# Editing a nanobody against a bacterial metal resistance protein

The surface this nanobody covers on its target, a bacterial metal resistance protein, is mostly helical. Aromatic and aliphatic side chains lie across it, with charged residues among them.

Target sequence: MQHEHKKHKEITSRLKRVNGHLLKVIAMLENDEECIDIAQQLHAVERALNGAKKALIYNHVNDCLEEKSGTSKSVLEEFKQITKYM

Starting nanobody: QVQLQESGGGSVQPGGSLTLSCAASGYNIRIYISGWFRQAPGKENEGVAAILSSSGSTTYADSVKGRFTISRDNAKDTVYLRMNSLKPEDTAIYYCASLIVALGTGEANVYWGQGTQVTVSS

Co-folded model of the target and the binder:
Amino acid sequence: MQHEHKKHKEITSRLKRVNGHLLKVIAMLENDEECIDIAQQLHAVERALNGAKKALIYNHVNDCLEEKSGTSKSVLEEFKQITKYM
Amino acid sequence: QVQLQESGGGSVQPGGSLTLSCAASGYNIRIYISGWFRQAPGKENEGVAAILSSSGSTTYADSVKGRFTISRDNAKDTVYLRMNSLKPEDTAIYYCASLIVALGTGEANVYWGQGTQVTVSS
Repeated sequence: MQHEHKKHKEITSRLKRVNGHLLKVIAMLENDEECIDIAQQLHAVERALNGAKKALIYNHVNDCLEEKSGTSKSVLEEFKQITKYM
Repeated sequence: QVQLQESGGGSVQPGGSLTLSCAASGYNIRIYISGWFRQAPGKENEGVAAILSSSGSTTYADSVKGRFTISRDNAKDTVYLRMNSLKPEDTAIYYCASLIVALGTGEANVYWGQGTQVTVSS
């Protein structure tokens, strides 16, 4: 059963934009555009993807650690996992 | 720029106490989780304690439960680790870490302090 993903809608939109940008970089490669230009665009894609990841981690904290009532999750173990991705 | 600064480390005898501080600074930030990690010579980095800023919920490594207390002062953006009944096995470099959101961008990052030495010598 899927729960509502309303809070992830903004992240999904960001990821769709990143995907579109990445497809453009692929097209630049297929058209033999300049290597420096391709590298610059790929770097921008990398930065945008990383930003989406950081926003997802922020939503995770709000959804799973701060909003759940009565949950005795280990804050320490969750934080240890977060440090691996950031 | 967001920065974390630890302080309060030093040398004590077994059974002694120390309080570590970690002050966060930065423009327009919100701290969501803070924690302390430690690394002893030849050992892996170990999580010690963490606190969730909204609820104040805390958890601790089994090795420090009952002896260490993590707390926070939200007005000062500072987290503390009170360490009582210190043992030689607690000797390590202690690092604070925090998950912080820059409110201008809405993006979270984990920031680390530079570390402070705690030495418990017999």

Residues are numbered sequentially along each chain, without an antibody numbering scheme. All structures and binding outcomes here are predictions from modeled complexes, and none is measured.

At the start, the binder's CDR2 loop lies near target Leu65, Glu66 and Val75, while CDR3 reaches target Lys54, Tyr58 and Met86. Target Phe79 meets CDR1, CDR3 and the framework. Each variant is built from, and compared with, the best design so far: the parent sequence.

## 1. Tyr32Ile, Gly35Met and Thr59Gly

Predicted binding strength for this variant seems lower than for the parent sequence. Binder Tyr32 originally rests against target Tyr58 and hydrogen bonds to it, Gly35 grazes target Phe79, and Thr59 hydrogen bonds to the target backbone at Val75 and Leu76.

The variant has no reliable modeled pose, so its new contacts are unknown. Lost hydroxyl groups or added bulk beside target Phe79 could be responsible.

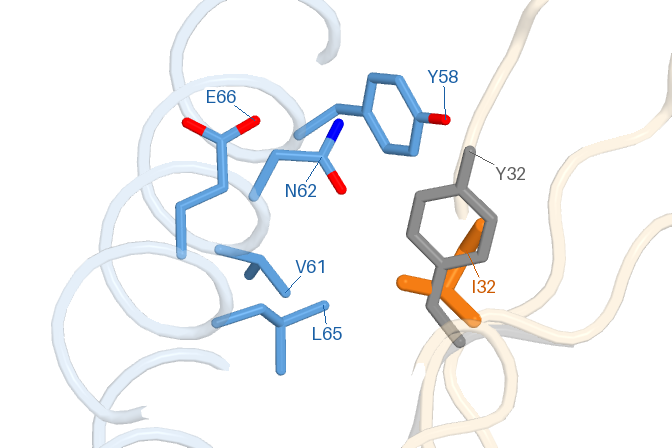
Binder Tyr32Ile near target Tyr58, Val61 and Leu65, with the old side chain gray, the new one orange and target residues blue. Throughout, dashed lines are the polar contacts of just the one model drawn; the text follows the consensus of the predictions, so the two can differ.

## 2. Gly35Arg and Ala108Tyr

Gly35Arg with Ala108Tyr probably impairs predicted binding severely. In the parent sequence, binder Gly35 sits beside target Phe79 and Ala108 touches target Tyr58.

The model cannot place the variant with confidence. Both edits put large side chains where tiny ones were, so crowding is plausible, and arginine also brings a charge toward a nonpolar ring.

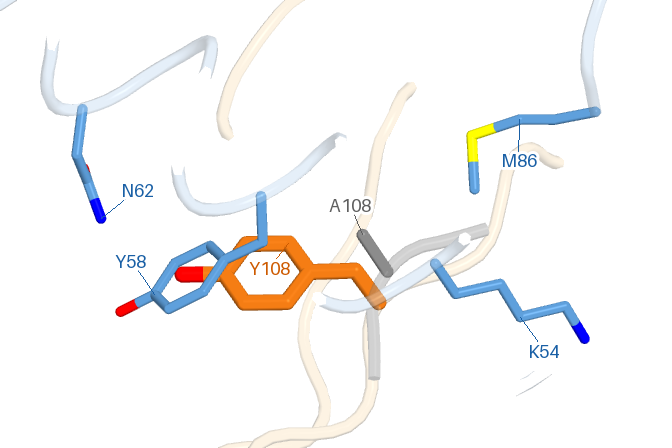
Binder Ala108Tyr, overlaid on the parent pose, near target Lys54, Tyr58 and Met86.

## 3. Leu52Ser and Ala108Asn

These edits are predicted to leave the binder holding the target less tightly. Binder Leu52 normally nestles against target Leu65, Glu66 and Val75, and Ala108 against target Tyr58.

No dependable pose emerges. Both replacements are polar, which may suit these largely greasy surroundings poorly.

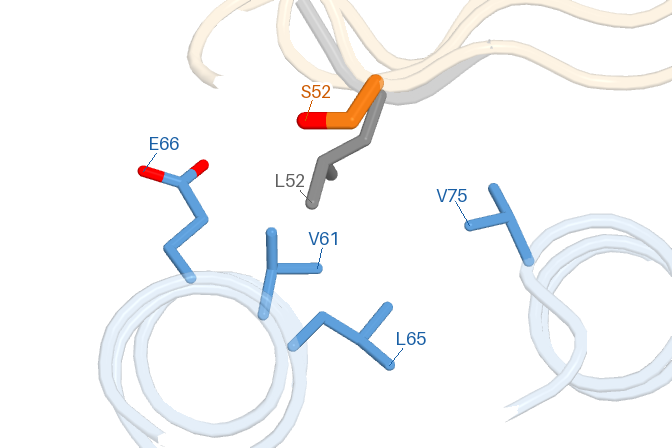
Binder Leu52Ser, overlaid on the parent pose, near target Leu65, Glu66 and Val75.

## 4. Leu52Tyr and Leu99Val

If Leu52Tyr and Leu99Val are introduced, binding is expected to weaken sharply. Binder Leu52 occupies its spot beside target Leu65 and Val75, while Leu99 reaches target Val61, Ile82 and Met86.

The variant's position on the target is uncertain. Tyrosine may be too bulky for the first site, or valine too short for the second.

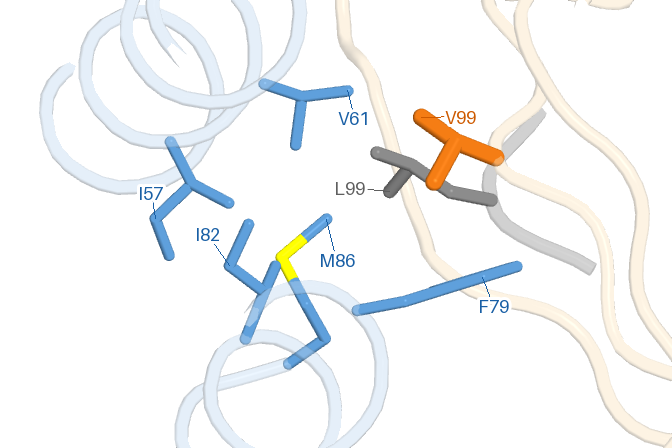
Binder Leu99Val near target Val61, Ile82 and Met86.

## 5. Glu107Leu and Asn109Gln

Under these edits, the modeled interface becomes weaker. Binder Glu107 starts with a salt bridge to target Arg14 and also touches target Lys54, to which binder Asn109 hydrogen bonds.

The new contacts cannot be read with confidence. Leucine removes a negative charge from a positive neighborhood, and the longer glutamine may misplace the hydrogen-bonding amide.

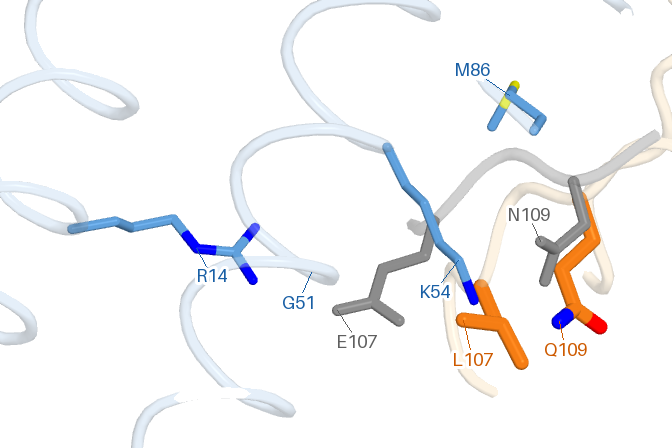
Binder Glu107Leu and Asn109Gln, overlaid on the parent pose, near target Arg14 and Lys54.

## 6. Arg30Ala and Ser34Trp

With Arg30Ala and Ser34Trp, predicted binding seems far weaker than for the parent sequence. Binder Arg30 has no consistent target contact, and Ser34 only brushes target Phe79.

The variant finds no convincing pose. Tryptophan could overfill the space around binder position 34, although losing Arg30 might also disturb the loop.

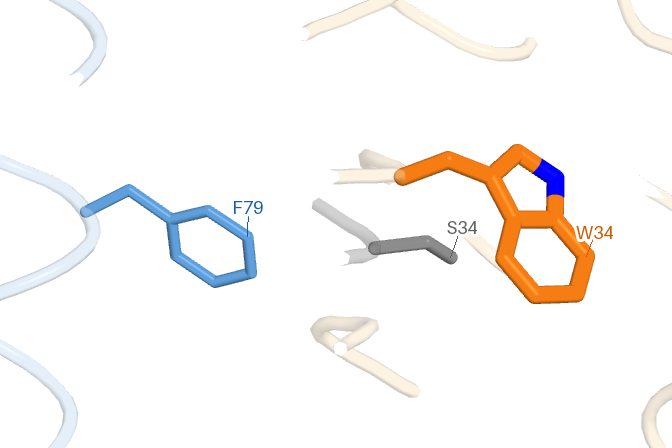
Binder Ser34Trp beside target Phe79.

## 7. Ala102Leu, Ala108Leu and Val110Leu

This trio probably improves predicted binding. Binder Leu108 keeps alanine's contact with target Tyr58 and extends to Met86. Binder Leu110 meets target Phe79, Thr83 and Met86, as valine did, while position 102 has no steady contact before or after.

Elsewhere, binder Phe37 gains target Thr83, Ala50 gains target Phe79, and Glu107 forms a salt bridge to target Lys54. Binder Val101 leaves target Tyr58, and Glu107 and Asn109 pack less against target Lys54.

Leucine may fill this nonpolar patch better, offering reach without the rigid ring or polar amide tried at binder position 108. No edit can be credited alone, and all three enter the parent sequence.

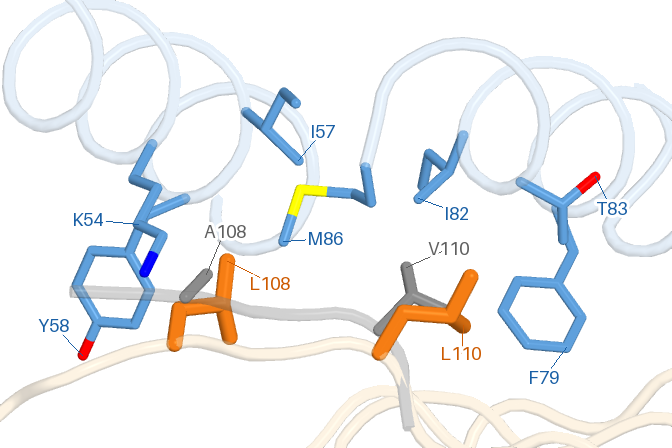
Binder Ala108Leu and Val110Leu near target Tyr58, Phe79, Thr83 and Met86.

## 8. Ala50Tyr and Thr59Met

In the prediction, these edits leave the binder gripping the target much less tightly. Binder Ala50 is tucked against target Val75, Leu76 and Phe79, with Thr59 hydrogen bonding to the neighboring target backbone.

The model settles on no trustworthy arrangement. A tyrosine ring may not fit alanine's space, and methionine lacks threonine's hydroxyl.

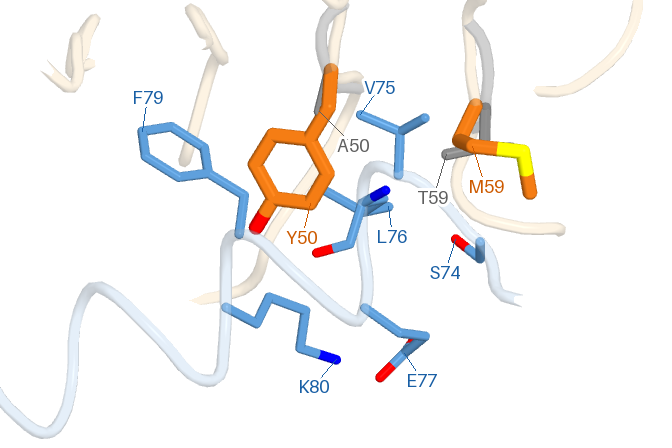
Binder Ala50Tyr and Thr59Met, overlaid on the parent pose, near target Val75, Leu76 and Phe79.

## 9. Ala97Val and Glu107Tyr

If these edits are made, binding is predicted to weaken. Binder Val97 touches target Phe79 just as alanine did. Binder Tyr107 replaces the salt bridge to target Lys54 with a hydrogen bond, and binder Ile33 loses target Val61.

Giving up the charge pair is a plausible cost, consistent with the earlier variant carrying Glu107Leu, but valine's extra bulk may contribute.

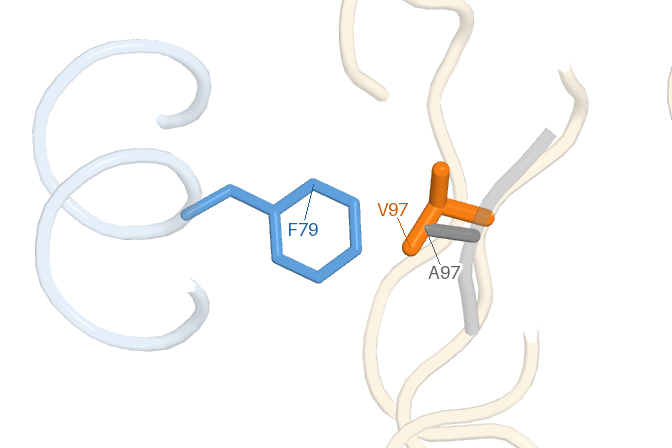
Binder Ala97Val beside target Phe79.

## 10. Ile33Leu and Ser54Tyr

Under Ile33Leu and Ser54Tyr, the interface is expected to become much weaker. In the parent sequence, binder Ile33 contacts target Val61 and Phe79, while Ser54 lightly touches target Leu65.

No clear pose is available to explain the drop. Moving isoleucine's branch could spoil the fit, or a rigid ring could obstruct CDR2.

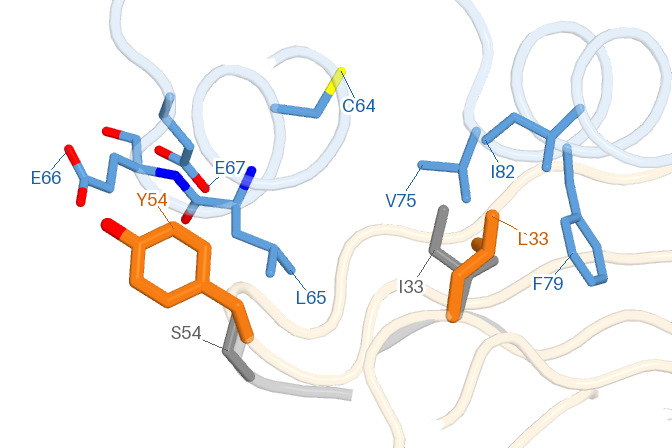
Binder Ile33Leu and Ser54Tyr, overlaid on the parent pose, near target Leu65, Glu66 and Phe79.

## 11. Ala50Ser, Ile51Leu and Ser57Leu

Computed binding strength for this variant seems about level with the parent sequence. Binder Ser50 keeps target Val75 and Leu76 and adds a hydrogen bond to the Leu76 backbone, but loses Phe79. Binder position 57 makes fuller contact with target Val75, while position 51 loses its faint one.

Binder Val101 regains target Tyr58, and Thr59 drops its bond to the target's Val75 backbone. Gains and losses may cancel, and the edits are not kept.

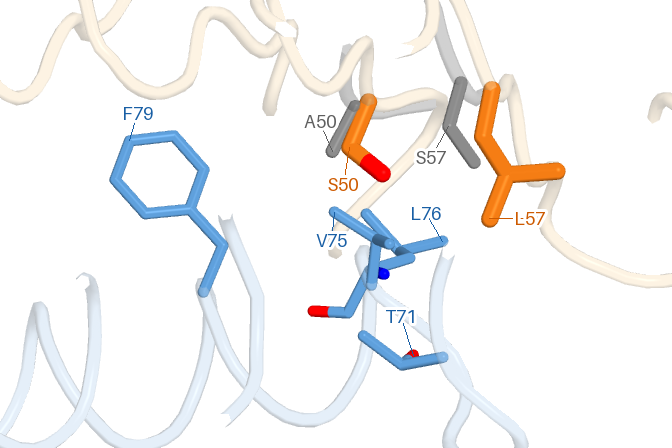
Binder Ala50Ser and Ser57Leu near target Val75, Leu76 and Phe79.

## 12. Gly35Tyr, Ser55Arg and Ala97Met

This combination probably impairs modeled binding by a wide margin. Binder Gly35 and Ala97 both border target Phe79, and Ser55 has no stable target contact in the parent sequence.

The variant cannot be positioned reliably. Crowding around target Phe79 would fit the other variants that enlarge binder position 35 or 97, though each carries additional edits.

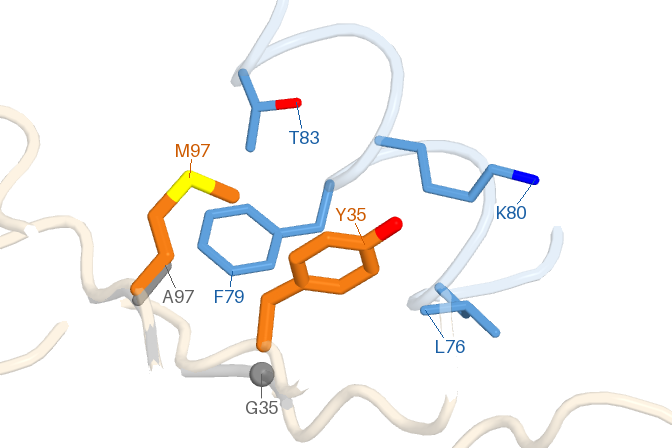
Binder Gly35Tyr and Ala97Met, overlaid on the parent pose, near target Leu76, Phe79 and Thr83.

## 13. Tyr32Leu and Ser53Lys

These edits are predicted to leave the binder holding the target more tightly. Binder Leu32 retains tyrosine's contacts with target Tyr58 and Val61, but loses Leu65 and the hydrogen bond to Tyr58. Binder position 53 makes no steady contact as either serine or lysine, while Leu52 gains contact with target Glu66.

The contacts do not readily explain the improvement, though the new lysine might attract target Glu66 from a distance. Both edits are carried forward.

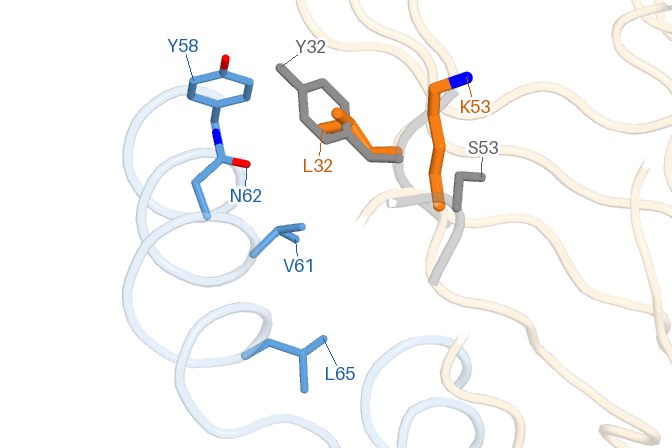
Binder Tyr32Leu and Ser53Lys, with target Tyr58, Val61 and Leu65.

## 14. Ser54Lys and Thr58Ala

If Ser54Lys and Thr58Ala are introduced, binding is expected to improve. Where serine only skimmed target Glu66, the binder's Lys54 lies against it and hydrogen bonds to it through the binder backbone. Binder Lys53 gains a similar bond, and Thr59 settles against target Val75.

Binder position 58 has no steady contact either way, and Leu32 and Ile33 lose target Val61. A flexible, positive side chain may help seat CDR2 around the glutamate, although no salt bridge appears. Both edits join the parent sequence.

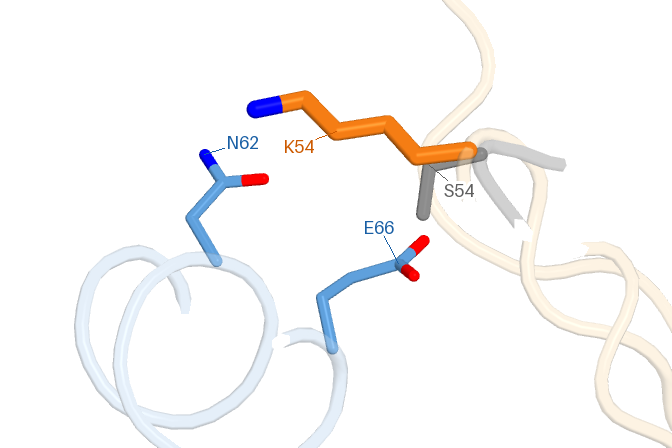
Binder Ser54Lys near target Asn62 and Glu66.

## 15. Ser34Lys and Leu52Gln

Under this pair, the predicted interface becomes weaker. Binder Lys34, like serine, hardly meets target Phe79. Binder Gln52 keeps target Leu65 and Val75 and adds a hydrogen bond to the Leu65 backbone, but loses Glu66.

Binder Lys53, Lys54 and Ser55 also lose their backbone hydrogen bonds to target Glu66. The new bond may be poor compensation for unseating that loop.

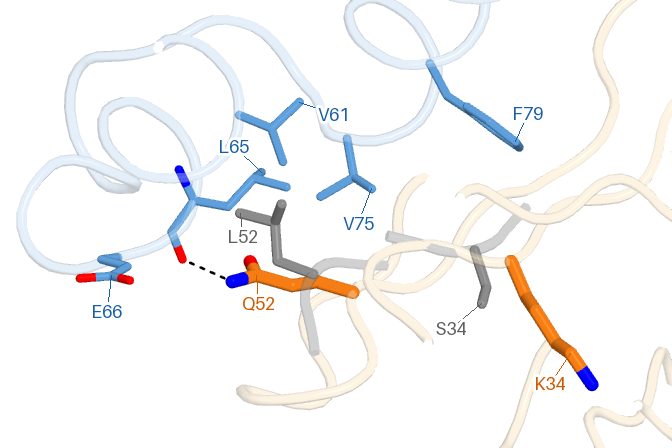
Binder Ser34Lys and Leu52Gln near target Leu65, Glu66, Val75 and Phe79.

## 16. Ser34Asn and Leu110Tyr

Predicted binding for this variant seems far weaker than for the parent sequence. Binder Asn34 keeps only a marginal contact with target Phe79, and Tyr110 meets the same target residues as leucine: Phe79, Thr83 and Met86.

Binder Ile33 regains target Val61, but Phe37 loses target Thr83, Leu108 pulls away from target Lys54, and Lys53 loses its bond to target Glu66. The ring may be nudging the binder out of place, though these shifts only partly explain so large a drop.

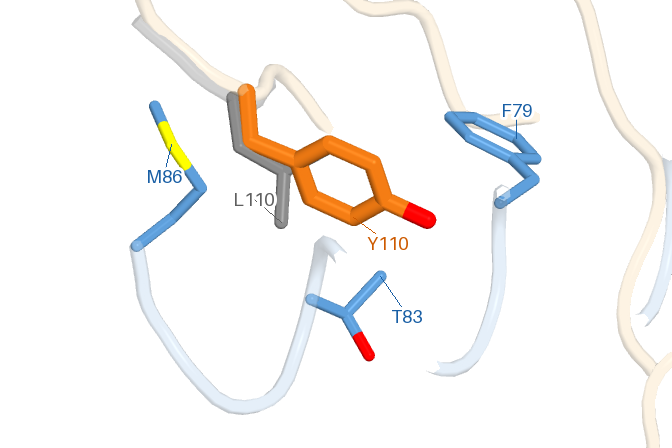
Binder Leu110Tyr near target Phe79, Thr83 and Met86.

## The best design

Variant 14 is the best overall, carrying Tyr32Leu, Ser53Lys, Ser54Lys, Thr58Ala, Ala102Leu, Ala108Leu and Val110Leu. It is predicted to bind far better than the starting nanobody, with moderate confidence in the modeled interface.

Final sequence: QVQLQESGGGSVQPGGSLTLSCAASGYNIRILISGWFRQAPGKENEGVAAILKKSGSATYADSVKGRFTISRDNAKDTVYLRMNSLKPEDTAIYYCASLIVLLGTGELNLYWGQGTQVTVSS

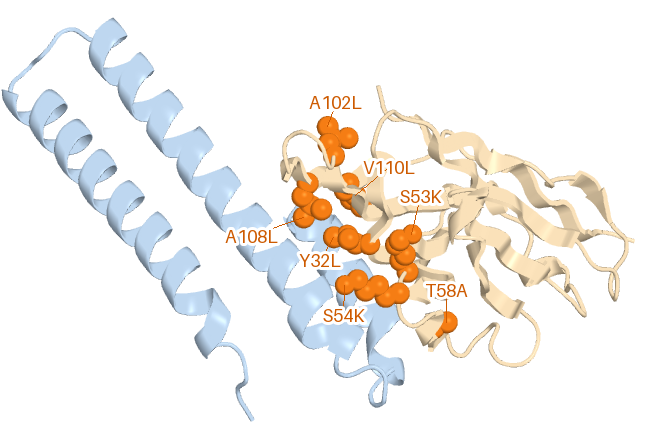
The whole final complex, with the target pale blue, the binder pale orange and side chains that differ from the start as orange spheres.

## What this target wants

Because the edits come in groups, preferences at single positions are inferences. The predictions favor a nonpolar core around target Phe79, Ile82, Thr83 and Met86, supplied by binder Ile33, Phe37, Leu99, Leu110 and Trp112. Binder Leu32 and Leu108 cover target Tyr58, and Leu52 fits against target Leu65 and Val75.

Around that core, they favor polar partners. Binder Glu107 and Asn109 engage target Lys54, and binder Thr59 bonds to the target backbone at Val75 and Leu76. The backbone of binder Lys53, Lys54 and Ser55 holds target Glu66.

Near target Phe79, the predictions favor small residues: binder Ser34, Gly35, Ala97, and alanine or serine at position 50. They argue against bulk at those sites, against tyrosine at binder positions 52, 54, 108 and 110, and against giving up the charge of Glu107 or the nonpolar fit of Leu52.